Q: The target is the HicB-like antitoxin of toxin-antitoxin system domain-containing protein from Rhodospirillales, possibly a single domain of it.

Target sequence: MAARYYPAILEKSSTGFGVHFPDLDGCTSAGETMEQAAANAEEALALHLSGMRKDGDRIPEPTPLDQVRADPDVTEAARILVRADLPAGRCAST

Starting nanobody, numbered sequentially: QVQLVESGGGLVQPGRSLRLSCAASGYISRHYGMAWYRQAPGKQRELVASIYFGDVTLYADSVKGRFTISRDNGKNTVYLQMNSLKPEDTAVYYCNVIGSGYWGQGTQVTVSS

Predicted starting complex, target first:
Amino acid sequence: MAARYYPAILEKSSTGFGVHFPDLDGCTSAGETMEQAAANAEEALALHLSGMRKDGDRIPEPTPLDQVRADPDVTEAARILVRADLPAGRCAST
Amino acid sequence: QVQLVESGGGLVQPGRSLRLSCAASGYISRHYGMAWYRQAPGKQRELVASIYFGDVTLYADSVKGRFTISRDNGKNTVYLQMNSLKPEDTAVYYCNVIGSGYWGQGTQVTVSS
């Protein structure tokens, strides 16, 4: 297993907080609080990456957090790093 | 390339129900976060409902208790059940893959007598 850290954007909504990952379209989590949304993001990321590996998809390298561009249409509440553990042997480059 | 197709819109009387569907095709994970937005003429587009990883759902205050977002992970399809419809729900409804530029063309919902 190799650890990687993906940037995630927390945005405030009228009923809670949403999370999305700039490197991973459709990878999301949410919660009523920032803490809940962040905790859910770890599970969401792991499952999203697992699905990509099963499909044979190339896993994107994380964008460094300080290089993530702001989206003017998003009311950004926070930026966080979310850890993922990737198996070294299952999707080896061959 | 993800393609999104909304369906289920129509003209209904106040107090009635409609169910919108959003079928996703192309490359997506079955765990993709999905959202419904709406835009009425002359108004800004607004978020209506979202479904995130783990089936966590969020709703706009104006629809909470009346609308329910759900999905069928096996079909990559997201639904919006709209109950107790009001004239102010009249809009074009769009679905979206959260965090992406993937939007459908929209489906019209009109609530009037």
């Amino acid at each position: 297993m190799a650890a990687r850290y993906y940037p995630a954007i927390l945005e405030k909504s009228s009923t809670g907080f949403g999370v999305h990952f700039p490197d991973l379209d459709g990878c999301t989590s949410a919660g009523e609080t920032m803490e809940q949304a962040a905790a859910n993001a770890e599970e969401a990321l792991a499952l999203h990456l697992s699905g990509m590996r099963k499909d044979g998809d190339r896993i994107p390298e994380p964008t460094p957090l300080d290089q993530v561009r702001a989206d003017p249409d998003v009311t950004e509440a926070a930026r966080i790093l979310v850890r993922a553990d990737l198996p070294a042997g299952r999707c080896a480059s061959t | 390339q993800v393609q999104l197709v909304e369906s289920g819109g129509g003209l209904v009387q106040p107090g009635r129900s409609l169910r919108l569907s959003c079928a996703a095709s192309g490359y997506i994970s079955r765990h993709y976060g999905m959202a419904w937005y709406r835009q009425a003429p002359g108004k800004q587009r607004e978020l209506v409902a979202s479904i995130y990883f783990g089936d966590v759902t969020l709703y706009a205050d104006s629809v909470k208790g009346r609308f329910t977002i759900s999905r069928d992970n096996g079909k990559n399809t997201v639904y919006l059940q709209m109950n107790s419809l009001k004239p102010e729900d009249t809009a074009v409804y769009y679905c979206n893959v959260i965090g992406s530029g993937y939007w459908g063309q929209g489906t019209q919902v009109t609530v009037s007598s």

A: All structures and outcomes here come from computation, and none has been measured in the laboratory.

Q: How does the binder fare with Y27->R/Y52->Q?

A: It ranks lower than the start. Y27 in CDR1 has no stable contact to lose, whereas Y52 in CDR2 lies against target G18, T28, S29 and A30. The variant has no reliable pose. Removing that ring is a plausible cause, though the mutations are not separated.

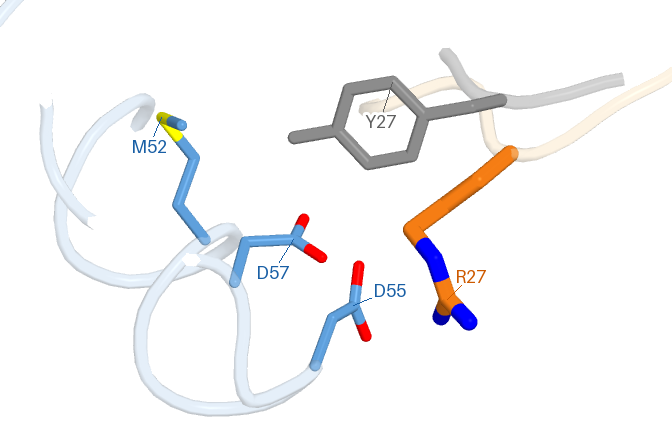
Y27->R overlaid on the earlier pose near target M52, D55 and D57, with the old side chain gray, the new one orange and target residues blue. Only one of the repeated predictions is pictured each time, with dashes for its possible hydrogen bonds; the text follows the consensus of the predictions, so the two can differ.

Q: What about G33->E/L58->T/Y59->L?

A: This also ranks lower, with no dependable placement. In the start, binder G33 hydrogen-bonds backbone to backbone with target G26, L58 touches target S13, and Y59 makes no lasting contact. Glutamate may crowd the close approach that glycine allows, but any of the mutations could be responsible.

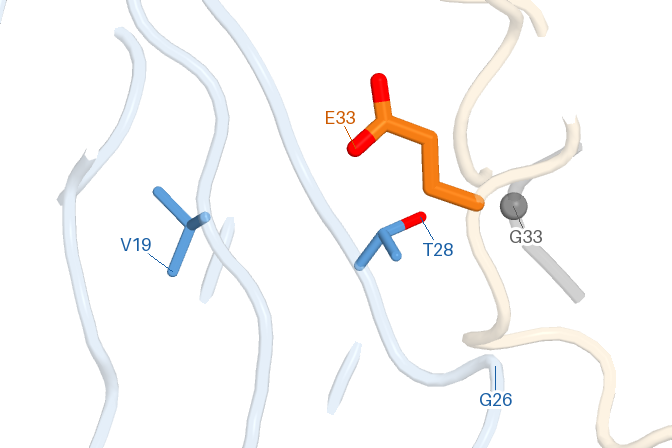
G33->E overlaid on the earlier pose, with target V19, G26 and T28.

Q: And Y27->R/Y32->N/G99->R?

A: That variant ranks higher and becomes the current lead. In CDR3, G99 only grazes target H20 and D25, but R99 hydrogen-bonds to H20, lies against H20 and T28, and pairs its backbone with target G26. R27 reaches the target's acidic patch, touching D55 and forming a salt bridge with D57.

N32 trades tyrosine's packing on target G26 and H48 for a hydrogen bond to the G26 backbone. Binder H31 now engages H48, while binder G33 and I98 lose their bonds to G26. The arginines seem well matched to their partners, but the gain belongs to the whole set.

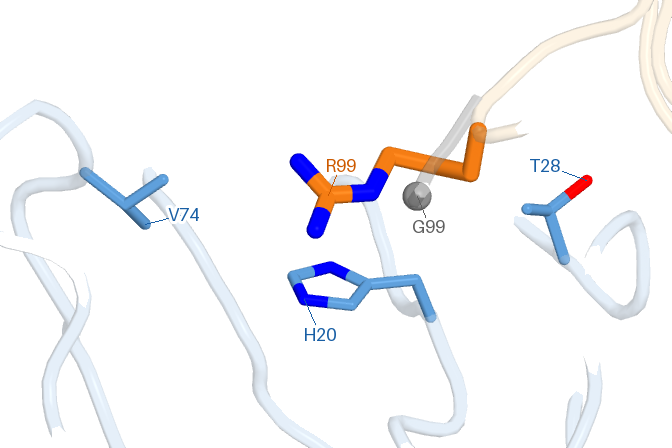
G99->R with target H20, T28 and V74.

Q: What does Y52->T/L58->D/I98->N do?

A: It ranks far lower, and no convincing pose emerges. In the current lead, Y52 covers target T28, S29 and A30, L58 touches target T15, and I98 touches T28. All become smaller or more polar, which probably strips away too much packing surface.

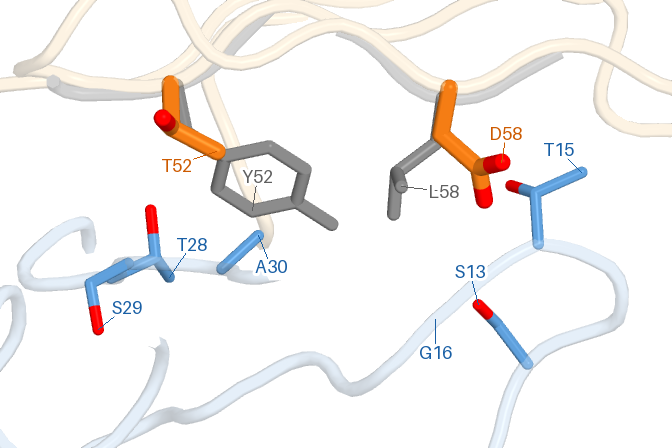
L58->D and Y52->T overlaid on the earlier pose, with target S13, T15, G16, T28, S29 and A30.

Q: How about I98->P/S100->T in CDR3?

A: The pair ranks higher and is carried forward. Direct contacts hardly explain why: I98 rests on target T28, whereas P98 only brushes G26 and T28, and T100 adds just a faint touch of target D25 and G26.

CDR1 shifts too. Binder R30 settles against target H48 and G51 and bonds to H48 through its backbone, while H31 lets go of H48 and N32 loses its bond to G26. Proline restricts the backbone and may help shape CDR3, but that is an inference.

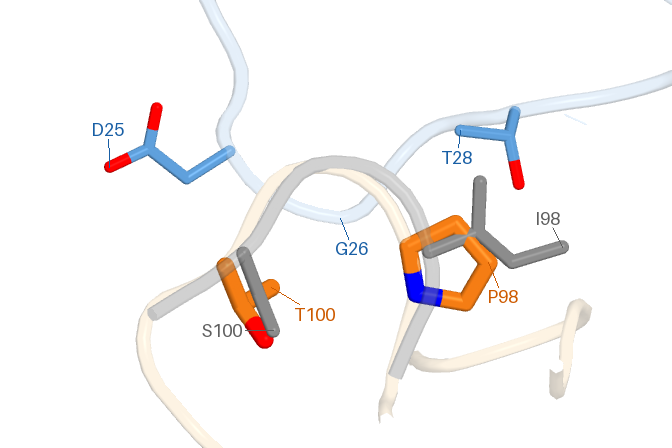
I98->P and S100->T with target D25, G26 and T28.

Q: What happens with R99->N alone?

A: The design ranks far lower. Asparagine still touches target H20, but loses arginine's hydrogen bond to it, the packing on T28 and the backbone bond with G26. Polarity alone seems insufficient here, and arginine's reach probably matters.

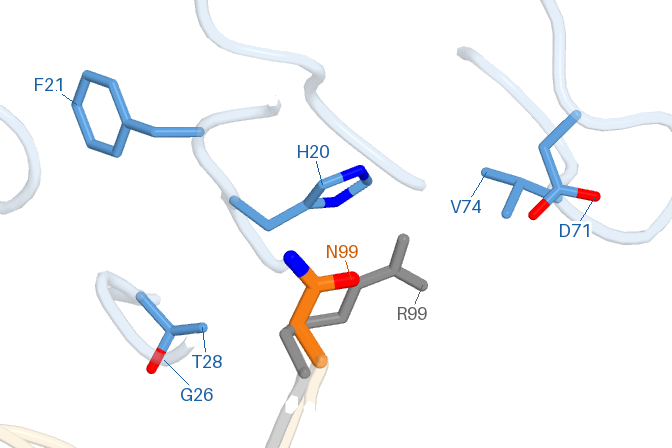
R99->N with target H20, F21, G26, T28, D71 and V74.

Q: And restoring the starting residues with P98->I/R99->G?

A: That ranks lower. I98 leans on target H20 and T28, but G99 scarcely reaches H20 and makes none of arginine's bonds. Binder N32 picks up a backbone bond with target G26, while R27 and R30 lose contacts with the target helix. Isoleucine's extra packing apparently cannot make up the difference.

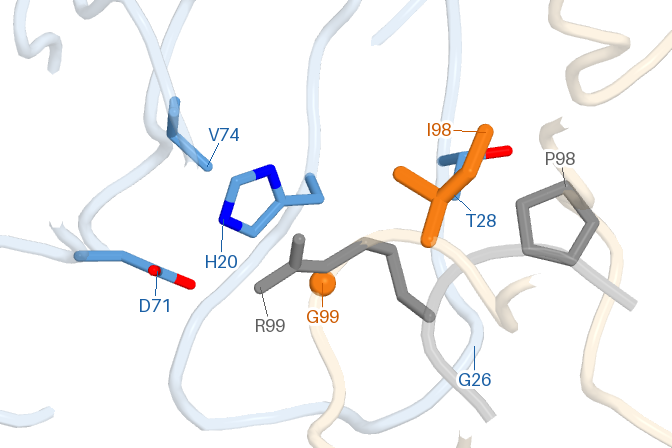
R99->G and P98->I with target H20, G26, T28, D71 and V74.

Q: What does H31->Y do in CDR1?

A: It ranks higher, giving a new current lead. Histidine only skims target D25 and G26, whereas tyrosine packs against both G26 and H48. The larger ring seems to span the space between the target's loop and helix, outweighing a lost contact between binder F53 and target E43.

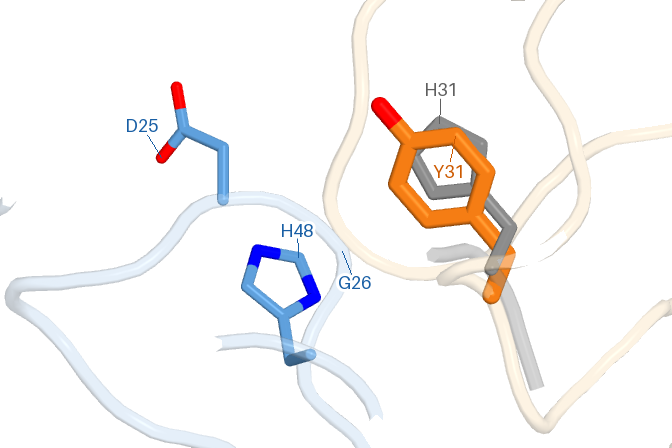
H31->Y with target D25, G26 and H48.

Q: How does L58->F/P98->N compare?

A: It ranks lower. Phenylalanine keeps leucine's contacts with target G16 and A30 and adds T15 and F17, while N98 is as marginal a contact as proline. Binder N32 loses a hydrogen bond it now makes to the target T28 backbone. That loss or a looser CDR3 could be the cost, but the contacts do not settle it.

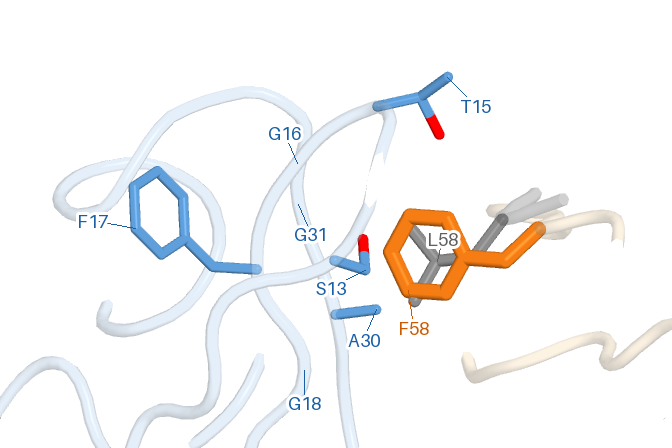
L58->F with target S13, T15, G16, F17, G18, A30 and G31.

Q: And L58->F/R99->V?

A: This one ranks far lower. F58 lies on target T15, A30 and G31, and binder V56 loses A30. V99 retains the packing on target H20 and T28 and the backbone bond with G26. It cannot supply arginine's hydrogen bond to H20 or the salt bridge the current lead makes with target D71. Those polar contacts probably matter, though F58 may share the blame.

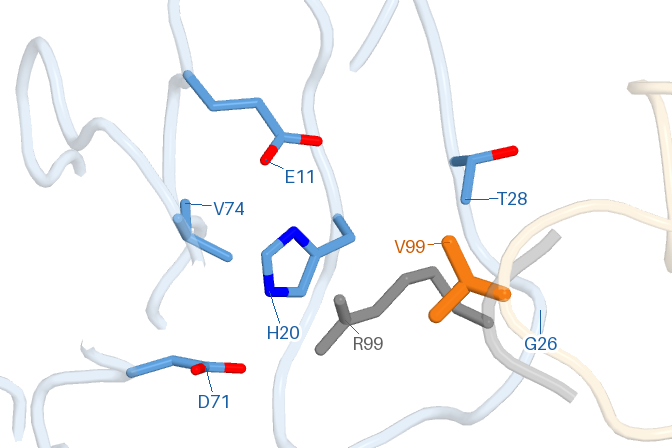
R99->V with target E11, H20, G26, T28, D71 and V74.

Q: What comes of Y31->K/Y52->Q?

A: It ranks far lower, with no trustworthy pose. The binder gives up one ring on target G26 and H48 and another on the target's T28 to A30 strand. Flexible polar side chains probably replace those broad surfaces poorly.

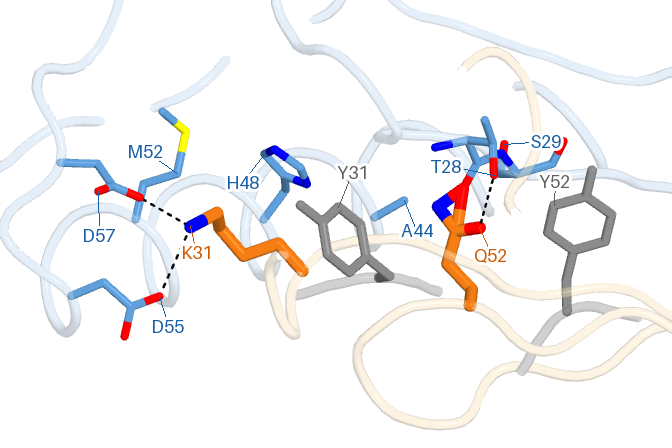
Y31->K and Y52->Q with target T28, S29, A44, H48, M52, D55 and D57.

Q: What about Y31->S/P98->V?

A: It ranks about level, so the current lead stays. S31 sits differently from tyrosine, against target A44, L47 and H48, with a hydrogen bond to H48 and a backbone bond with T28. V98 also rests on T28, and binder R27 gains a salt bridge with target D55. However, binder R30 loses its packing on target H48, G51 and M52. The gains and losses of this rearranged CDR1 appear to cancel.

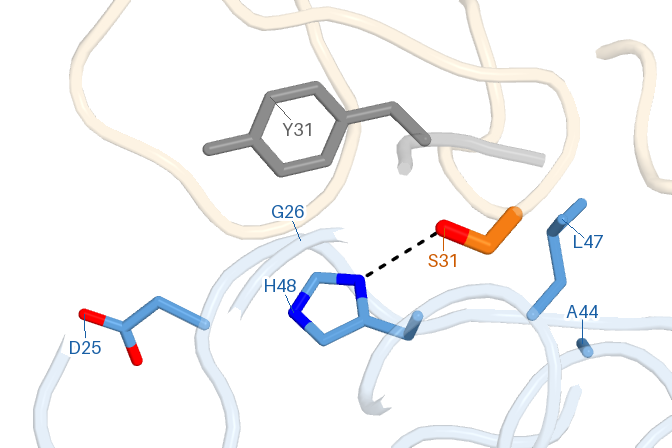
Y31->S with target D25, G26, A44, L47 and H48.

Q: How does R30->G do by itself?

A: The variant ranks lower. Arginine lies along target H48, G51 and M52 and forms salt bridges with target D55 and D57. Glycine offers only a backbone bond to H48, so both the helix packing and the charge pairing go.

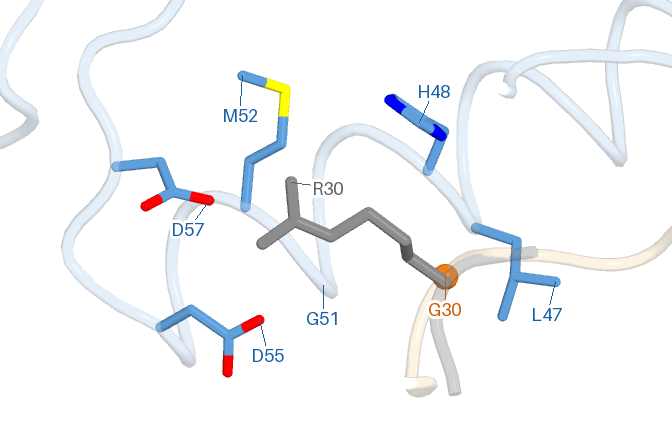
R30->G with target L47, H48, G51, M52, D55 and D57.

Q: And R30->S/V56->I?

A: Again the design ranks lower. Serine touches target H48 and G51 and bonds to H48 through its backbone, but misses M52 and the aspartates. I56 keeps valine's contact with target A30 and loses G31. The result fits a preference for a long, positive residue at binder position 30, although I56 may contribute.

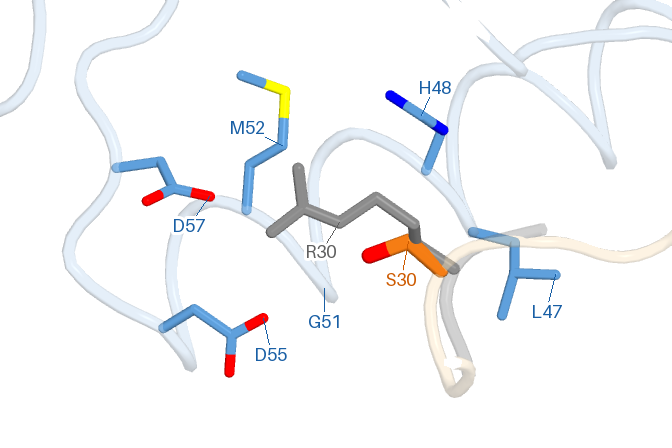
R30->S with target L47, H48, G51, M52, D55 and D57.

Q: What about the binder's D55->G/G101->N?

A: It ranks higher and takes over as the current lead. Neither position, in CDR2 and CDR3 respectively, makes a stable target contact before or after, so contacts do not explain the gain. A change in loop shape or the removal of a negative charge might.

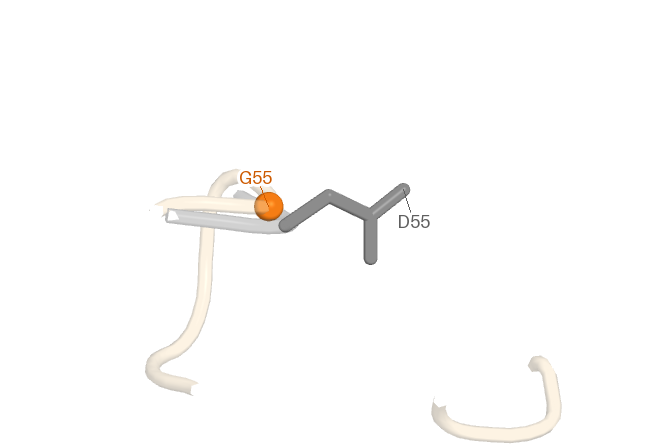
The binder's D55->G, with no target residue near enough to be drawn.

Q: What does Y31->N do?

A: It ranks far lower. Asparagine merely grazes target L47, leaving the ring's contacts with G26 and H48 unreplaced. Binder N32 switches its hydrogen bond from the target T28 backbone to G26 and leaves A44, and new salt bridges from R27 to target D55 and D57 do not compensate. Size alone is not the explanation, since the earlier serine variant holds level, but that serine finds close contacts that asparagine lacks.

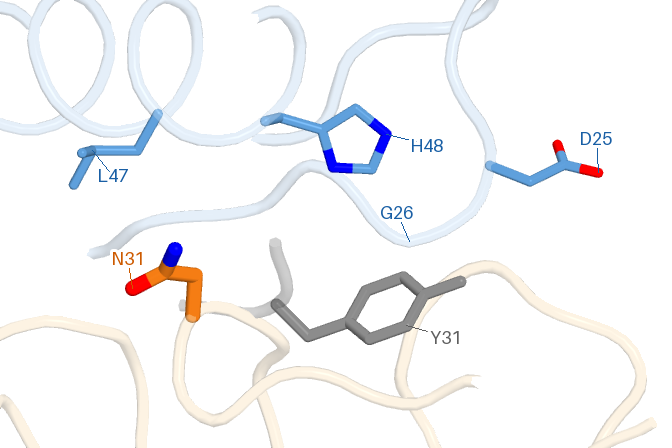
Y31->N with target D25, G26, L47 and H48.

Q: How about the binder's S29->W/Y52->V?

A: The pair ranks far lower. Tryptophan reaches target G51 and K54, where serine barely meets L47. Valine keeps target S29 and A30 but loses tyrosine's contact with T28, and binder F53 comes off L47. The added bulk in CDR1 may itself be disruptive, or may simply fail to offset the lost ring.

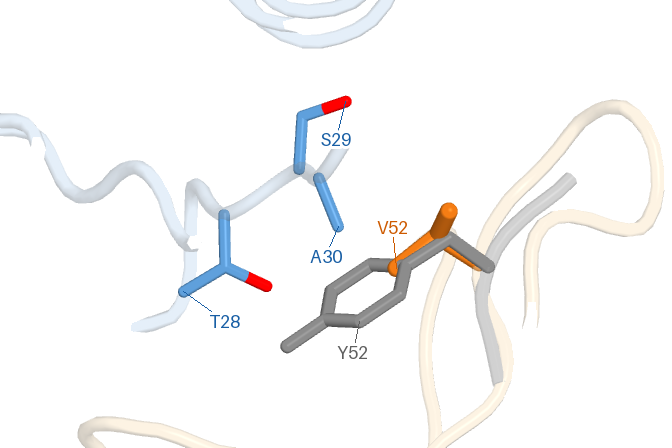
Y52->V with target T28, S29 and A30.

Q: What does P98->I/R99->G do on the current lead?

A: Here it ranks far lower. I98 rests on target T28, but glycine forfeits arginine's bonds to H20 and G26, its packing, and its salt bridge, now with target E11. Binder Y31 also slips from target H48 toward D25. The steeper fall suggests that the present CDR1 arrangement depends on this part of CDR3.

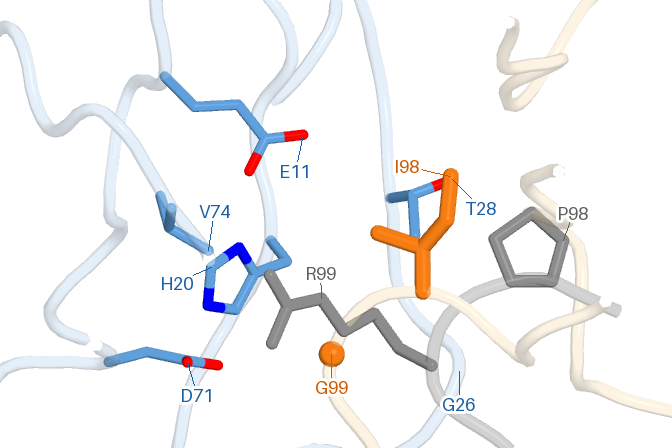
R99->G and P98->I with target E11, H20, G26, T28, D71 and V74.

Q: And Y52->L alone?

A: It ranks far lower. Like valine, leucine touches target S29 and A30 but not T28. Binder N32 loses its hold on target T28 and A44, and V56 loses G31, despite new polar contacts from CDR1 to target D55 and D57. A greasy side chain seems insufficient: tyrosine's flat ring probably covers the strand and steadies its neighbours.

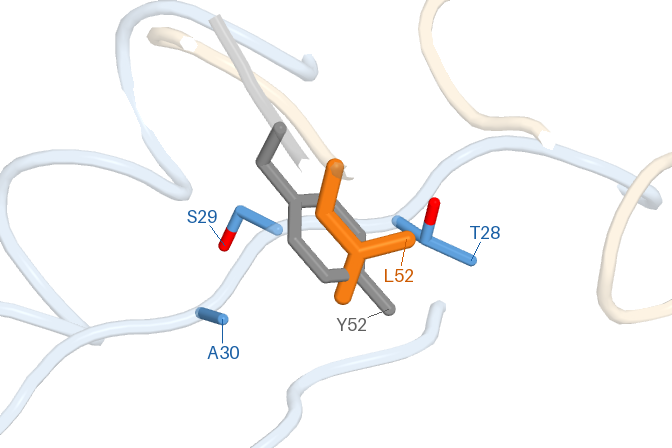
Y52->L with target T28, S29 and A30.

Q: Which design is best overall?

A: The one carrying Y27->R/H31->Y/Y32->N/D55->G/I98->P/G99->R/S100->T/G101->N. It ranks far higher than the start, and its interface is predicted with confidence.

Final sequence: QVQLVESGGGLVQPGRSLRLSCAASGRISRYNGMAWYRQAPGKQRELVASIYFGGVTLYADSVKGRFTISRDNGKNTVYLQMNSLKPEDTAVYYCNVPRTNYWGQGTQVTVSS

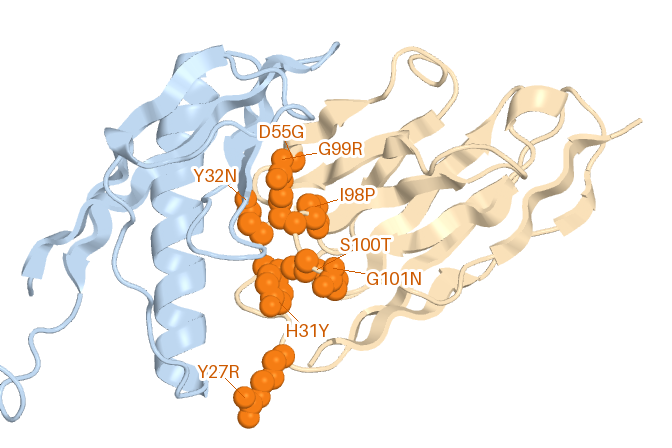
The whole final complex, with the target pale blue, the binder pale orange and side chains that differ from the start as orange spheres.

Q: What does this target want from a binder?

A: The predictions favor a long, positive side chain at each of two sites. Binder R99 packs on target H20 and T28, bonds to H20 and the G26 backbone, and reaches an acidic residue, E11 in the final model. Binder R30 follows the helix to target D55 and D57, with R27 alongside.

They also favor tyrosine at binder position 52, across target T28 to A30, and at 31, against target G26 and H48, although serine with V98 does about as well there. Binder N32 bonds to the target T28 backbone and F53 meets L47. Binder V56 and L58 cover target A30, while Y59, D61 and K64 engage the target's S14 and T15 loop, though these supporting roles are not tested individually.

The predictions argue against shortening R99 or R30, replacing Y52 with aliphatic or small polar residues, and putting asparagine at 31. Extra bulk at binder positions 29, 56 or 58 appears only in combinations that rank lower, so added contact alone is no sign of better predicted binding.